# Editing a nanobody against a bacterial PC4-like domain

The target was a bacterial protein containing a transcriptional coactivator p15 (PC4) C-terminal domain, and the sequence used may be only one domain of it.

Target sequence: MRFEFERSATEKLVIEDTEYKGRELVTLRIYFLADNEEWLPTKKGVTFKREQLEEVLAALTKIKNGG

Starting binder, a 126-residue nanobody: QVQLVESGGGLVQAGGSLRLSCAASGRTDSTFAYGWFRQAQGKEREFVATIIVINGRTYYTNSVKGRFTISRDDATNTVYLQMNSLKPEDTAIYYCAALPEGSDTPVAGLSGDDYWGQGTQVTVSS

Predicted structure:
């Protein structure tokens, strides 16, 4: 699954799940629109194991609710 | 603190193939991607191909799509560029790069935080 959030005409935040060599991963990364109109990942982002997803969601929920 | 050593360059006739290797060592745990860039005489260094360490995804400049393949061996931390159907316009010094996390630049862009090998010459004669 992949979700995209526009930041500007040339940047978007991409949240996606992927699988690589049997590892399930979740990535939040900035993509940049290159001159050939291809979206390329930037070096700005984070990737974590899917097994950490509940911890991440719990933290984000606390942030959303103000504490 | 990443050290990169390229090898595999040389002289080849058009239509031929070469395989470049790049051995990476040192503090590689923060490397987001490895890439190959090239610089023809009188031109700026340009993006060729990138492979993302964590997920293995690859990206190529348009002129090499379908002809070049970037790959990486996790066990030896060696990055390869298989170059097939070589053309005279592929003639350049080829540089291996290690692209650390944190920069705003895309994997096709140049950053002062990137680490570079010394390059290997590829010459394609017609």
């Amino acid at each position: 699954m992949r979700f995209e959030f526009e930041r500007s005409a040339t940047e978007k935040l991409v949240i996606e799940d992927t699988e690589y060599k049997g590892r399930e991963l979740v990535t939040l990364r900035i993509y940049f629109l290159a001159d050939n109109e291809e979206w390329l990942p930037t070096k700005k982002g984070v990737t974590f194991k899917r097994e950490q997803l509940e911890e991440v969601l719990a933290a984000l929920t606390k942030i959303k609710n103000g504490g | 603190q990443v050290q990169l050593v390229e090898s595999g360059g040389g002289l080849v006739q058009a239509g031929g193939s070469l395989r470049l290797s790049c051995a990476a060592s040192g503090r590689t745990d923060s490397t987001f991607a490895y890439g190959w860039f090239r610089q023809a005489q009188g031109k700026e260094r340009e993006f060729v191909a990138t492979i993302i360490v964590i997920n293995g995804r690859t990206y190529y400049t348009n002129s090499v799509k379908g002809r070049f393949t970037i790959s990486r061996d996790d066990a030896t931390n060696t990055v390869y560029l298989q170059m097939n159907s070589l053309k005279p316009e592929d003639t350049a010094i080829y540089y291996c790069a290690a692209l650390p996390e944190g920069s705003d630049t895309p994997v096709a862009g140049l950053s002062g935080d990137d680490y570079w090998g010394q390059g290997t010459q590829v010459t394609v004669s017609s």

The site covered target strand residues, including Tyr20, Arg29, Phe32, Leu40 and Pro41, and loop residues, including Thr42 through Lys44. Numbering is sequential along each chain and follows no antibody scheme. Every structure and binding outcome here came from computational prediction, not measurement.

Each trial edited the best binder so far, called the working design, and was compared with it. The starting nanobody could not be placed confidently on the target.

## The binder's CDR2 and CDR3 loops

Trial 1 put valine in place of Ile52 and lysine in place of Thr105, and the model expected binding to rise. A pose emerged in which Val52, in CDR2, grazed target Pro41, and Lys105, in CDR3, hydrogen bonded backbone to backbone with target Lys43. That bond did not use the new side chain, and neither edit could be credited alone. Both were carried forward.

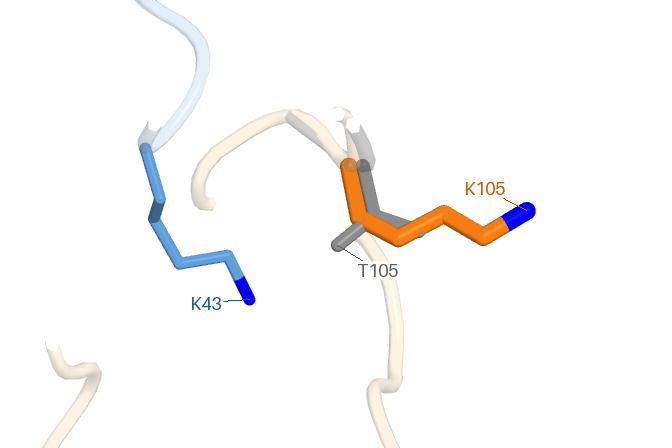
Lysine in place of Thr105 beside target Lys43, with the old side chain gray, the new one orange and target residues blue. Here and below, any dashes link polar atoms that lie close in one sampled model; the discussion ignores those that don't recur across predictions.

Trial 2 put serine in place of Ala108 in CDR3, and of the two designs, the better predicted binder was the variant. Both side chains only brushed target Leu40, but the backbone of neighboring Gly109 gained a hydrogen bond to target Lys43. The small polar serine may have helped by settling the loop. It was kept.

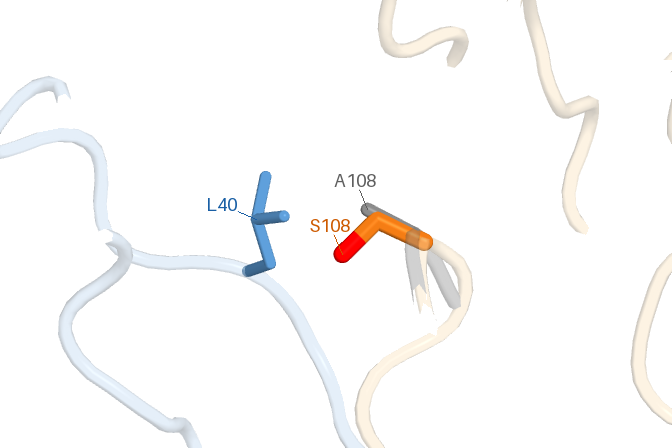
Serine in place of Ala108, with target Leu40.

Trial 3, aspartate in place of Glu101 in CDR3, was flagged by the model as probably far looser than the working design. Glu101 had formed a salt bridge with target Arg29, while the variant had no reliable pose. Aspartate keeps the charge on a side chain one carbon shorter, and the contacts did not explain why that cost so much in this loop. The edit was set aside.

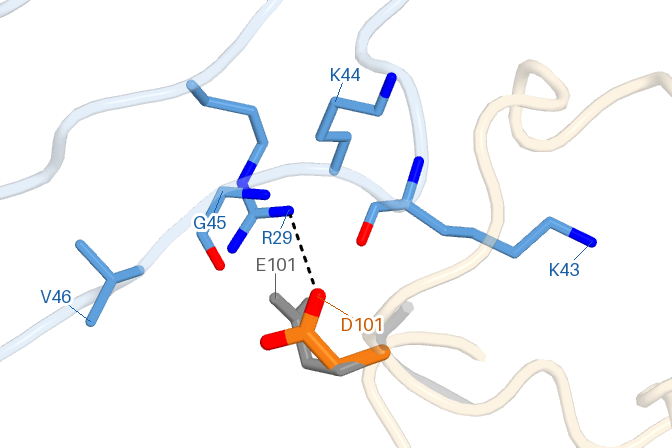
Aspartate in place of Glu101, with target Arg29 and Lys43 through Val46.

## The surface around target Pro41

Trial 4 put phenylalanine in place of Tyr59 in CDR2, and the predicted effect was to reduce binding. Tyr59 had rested against target Leu40 and Pro41, and the variant's position was uncertain. Since the ring remained, the missing hydroxyl presumably mattered, although no hydrogen bond from it to the target had been seen. Tyr59 stayed.

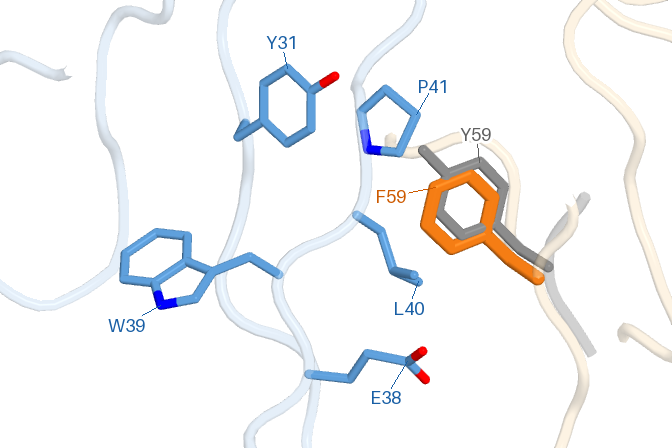
Phenylalanine in place of Tyr59, with target Tyr31 and Glu38 through Pro41.

For trial 5, tryptophan in place of Pro106 in CDR3, the model expected binding to fall sharply. The proline had packed against target Phe32, and with tryptophan no dependable pose was found. Proline both restrains a backbone and offers a compact nonpolar face to an aromatic ring, and either property may have been needed. Pro106 was retained.

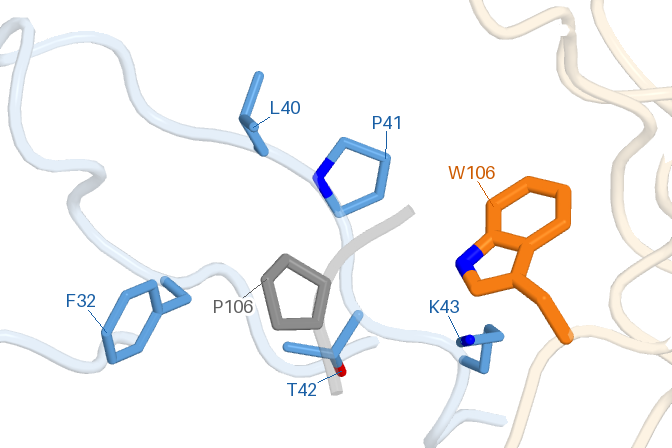
Tryptophan in place of Pro106, laid onto the earlier design's pose, with target Phe32 and Leu40 through Lys43.

Trial 6 put serine in place of the binder's own Phe32, in CDR1, and the better predicted binder was the working design, by a wide margin. The ring had lain against target Arg29, Pro41 and Lys43, and the variant could not be placed with confidence. A small hydroxyl side chain probably could not cover the proline and the long carbon stems of the basic residues. The edit was dropped.

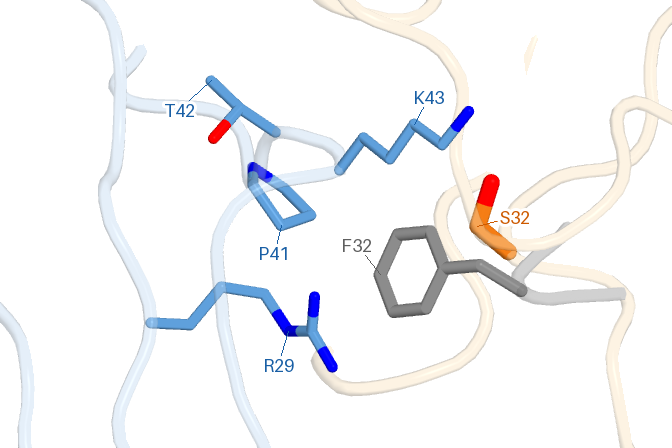
Serine in place of binder Phe32, with target Arg29, Pro41, Thr42 and Lys43.

## Across the site, from target Tyr20 to Lys43

Trial 7 combined valine in place of Asn55, tryptophan in place of Glu101 and aspartate in place of Ser111, and was predicted to be probably much looser. Asn55 in CDR2 had skimmed target Tyr20, Ser111 in CDR3 had skimmed target Lys43, and Glu101 had paired with target Arg29. The variant had no settled pose. Removing the acid beside Arg29 was a plausible cause, but the edits could not be separated. None was kept.

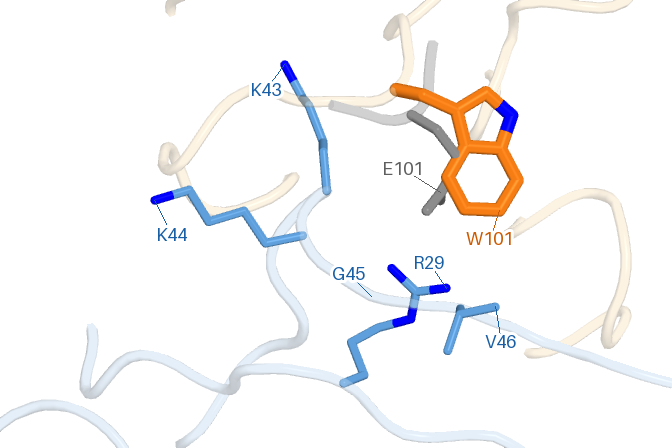
Tryptophan in place of Glu101, with target Arg29 and Lys43 through Val46.

Trial 8 put aspartate in place of Glu101, glutamate in place of Gly109 and proline in place of Leu110, all in CDR3, and the predicted effect was to improve binding. Asp101 preserved the salt bridge with target Arg29, and Glu109 preserved the backbone hydrogen bond to target Lys43. Pro110 lightly touched that lysine, whereas the leucine had made no consistent contact.

Elsewhere, binder Val53 gained packing against target Tyr20, and binder Ile54 traded target Thr47 for Thr18 and Tyr20. Binder Phe32 stopped packing against target Lys43, and a like-charge approach between binder Arg72 and target Lys21 disappeared. Since aspartate at 101 had fared badly alone, its effect seemed to depend on the surrounding loop, which proline may have stiffened and glutamate made more attractive to a basic patch. All three edits were carried forward, with none credited individually.

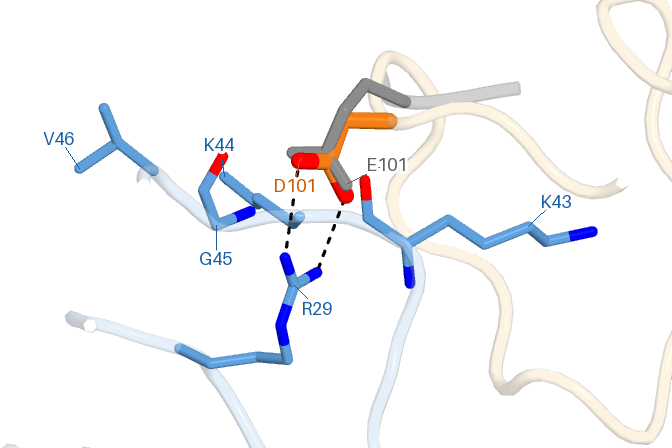
Aspartate in place of Glu101, with target Arg29 and Lys43 through Val46.

For trial 9, aspartate in place of Pro106 and lysine in place of Glu109, the model expected binding to drop steeply. The proline had lain on target Phe32 and the glutamate's backbone had bonded to target Lys43, but the variant gave no trustworthy pose. Losing the proline or bringing positive charge near that lysine could each have contributed. Both edits were discarded.

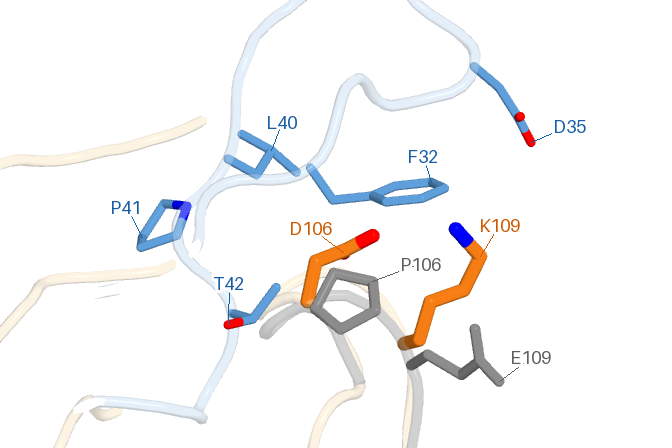
Aspartate in place of Pro106 and lysine in place of Glu109, with target Phe32, Asp35 and Leu40 through Thr42.

Trial 10 put valine in place of Thr31 in CDR1, and of the two designs, the variant was the better predicted binder. The edit exchanged a hydroxyl for a methyl group on a similarly shaped side chain. Neither residue touched the target consistently, so the contacts did not explain the gain. Val31 joined the working design.

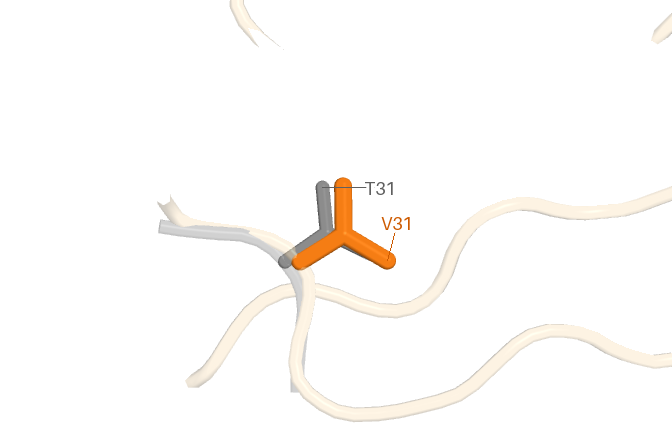
Valine in place of Thr31, with no target residue close enough to be drawn.

Trial 11, tyrosine in place of Val53 and glutamate in place of Pro106, was flagged by the model as probably far looser. Valine had packed against target Tyr20, which the larger tyrosine only grazed. Glu106 still lay against target Phe32 and also reached Leu40 and Thr42. However, binder Ile54 lost its packing on target Thr18 and Tyr20, and binder Asn62 lost a hydrogen bond to target Asn36. Wider contact at 106 apparently did not offset these losses, though neither edit was isolated. Neither was kept.

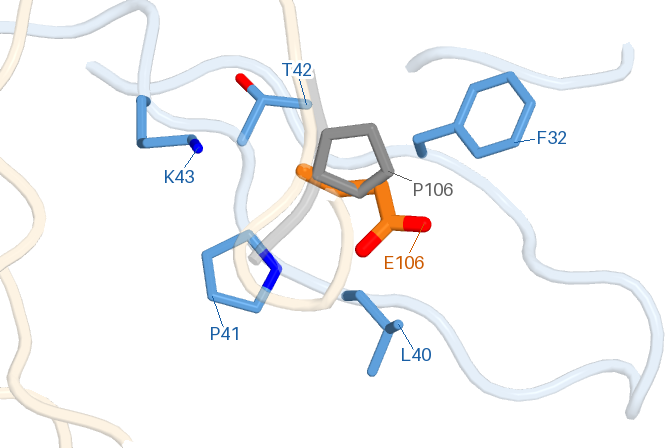
Glutamate in place of Pro106, with target Phe32 and Leu40 through Lys43.

## CDR3 around target Lys43

Trial 12 put glutamate in place of Pro100 and glycine in place of Ser103, and the predicted effect was to reduce binding greatly. Position 100 still just brushed target Lys43, and position 103 kept its backbone pairing with target Lys44. Binder Phe32 regained packing on target Lys43, but binder Glu109 and Ser111 lost their hydrogen bonds to it. Removing a proline and adding a glycine both free a backbone, so the loop may have slackened. The pair was set aside.

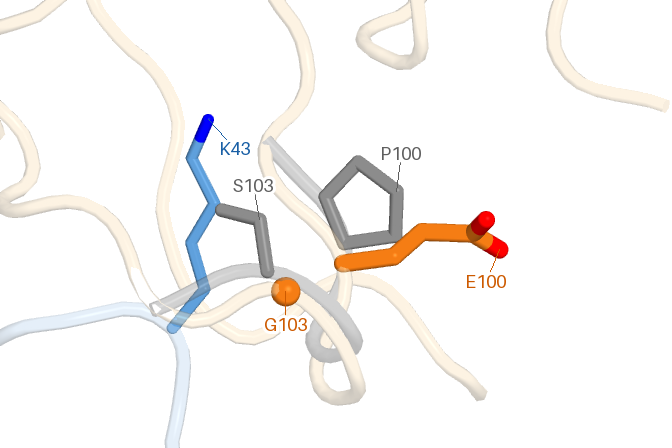
Glutamate in place of Pro100 and glycine in place of Ser103, with target Lys43.

For trial 13, glutamate in place of Asp114, the model expected binding to fall a long way. Asp114 had formed a salt bridge with target Lys43, and the variant's pose was unresolved. The charge was unchanged, suggesting that the longer side chain positioned it poorly. Asp114 stayed.

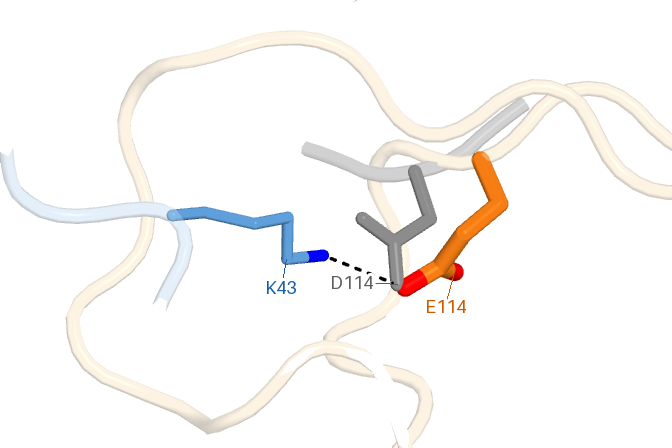
Glutamate in place of Asp114, with target Lys43.

Trial 14 put methionine in place of Gly102, and the working design was by far the better predicted binder. The glycine had hydrogen bonded to the backbone of target Lys43, while the variant lacked a credible pose. That close approach may have required glycine's small size or its unusual backbone angles. Gly102 was retained.

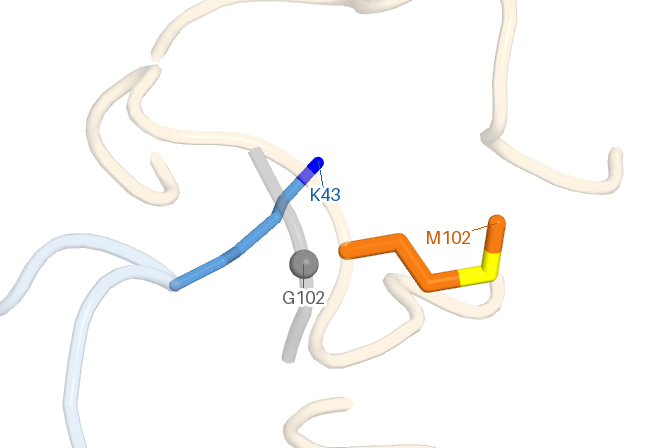
Methionine in place of Gly102, with target Lys43.

Trial 15, tryptophan in place of Ser111, came out of the prediction as probably much looser. In the working design, the serine had hydrogen bonded to target Lys43, but tryptophan made only glancing contact. The bulky ring seemed to give up a polar interaction without supplying useful packing. It was not kept.

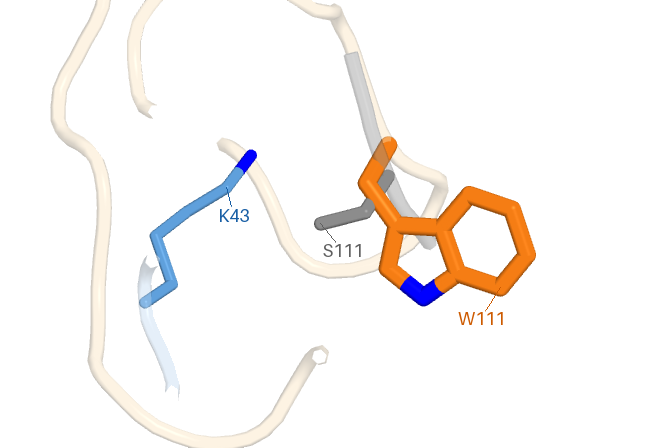
Tryptophan in place of Ser111, with target Lys43.

Trial 16 put aspartate in place of Pro106, arginine in place of Ser111 and alanine in place of Asp114, and the predicted effect was a large reduction in binding. The original residues had packed on target Phe32, hydrogen bonded to target Lys43 and formed a salt bridge with it, respectively. The variant could not be positioned reliably. It removed an acid and added a base near that lysine while also losing the proline, so no single cause stood out. All were discarded.

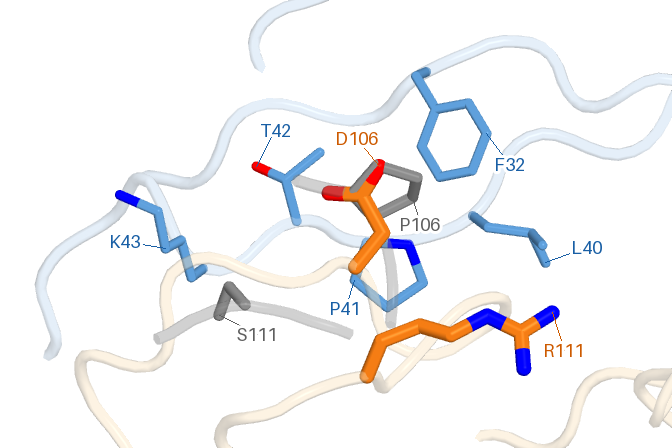
Aspartate in place of Pro106 and arginine in place of Ser111, with target Phe32 and Leu40 through Lys43.

## The whole interface

The best design overall came from trial 10. It carried Val31, Val52, Asp101, Lys105, Ser108, Glu109 and Pro110, and was predicted to bind far better than the start, with moderate confidence in its interface.

Final sequence: QVQLVESGGGLVQAGGSLRLSCAASGRTDSVFAYGWFRQAQGKEREFVATIVVINGRTYYTNSVKGRFTISRDDATNTVYLQMNSLKPEDTAIYYCAALPDGSDKPVSEPSGDDYWGQGTQVTVSS

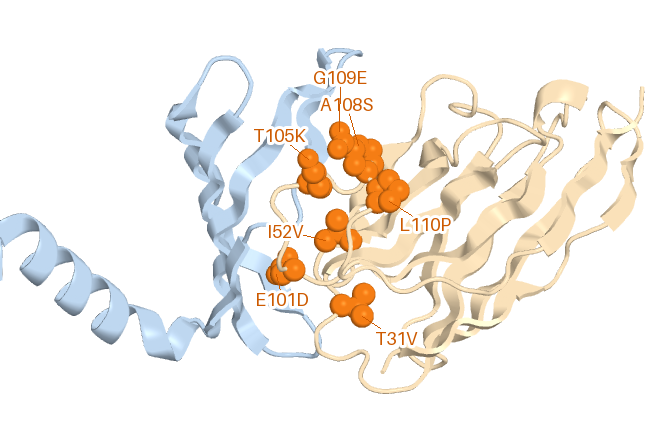
The final complex, with the target pale blue, the binder pale orange and side chains that differ from the start as orange spheres.

The predictions favored a CDR3 wrapped around target Lys43. Binder Gly102, Lys105 and Glu109 held it through their backbones, Ser111 through a hydrogen bond and Asp114 through a salt bridge. Backbone pairing continued from binder Ser103 to target Lys44 and from binder Val107 to target Pro41. Target Arg29 favored an acid at binder position 101, with aspartate succeeding only alongside Glu109 and Pro110.

The favored packing came from aromatic binder Phe32 and Tyr59 around target Pro41, compact binder Pro106 on target Phe32, and aliphatic binder Val53 and Ile54 on target Tyr20. Binder Arg57, Lys65 and Asp74 formed salt bridges with target Glu16, Glu38 and Lys21, respectively, though no trial edited them.

The predictions argued against bulk at binder positions 102 and 111, a longer acid at 114, shrinking the binder's Phe32 and removing the hydroxyl of Tyr59. Every variant that replaced Pro106 also fared far worse. Overall, they favored a CDR3 that kept its backbone close to the target, with small polar and acidic side chains around Lys43 and ring and aliphatic packing alongside.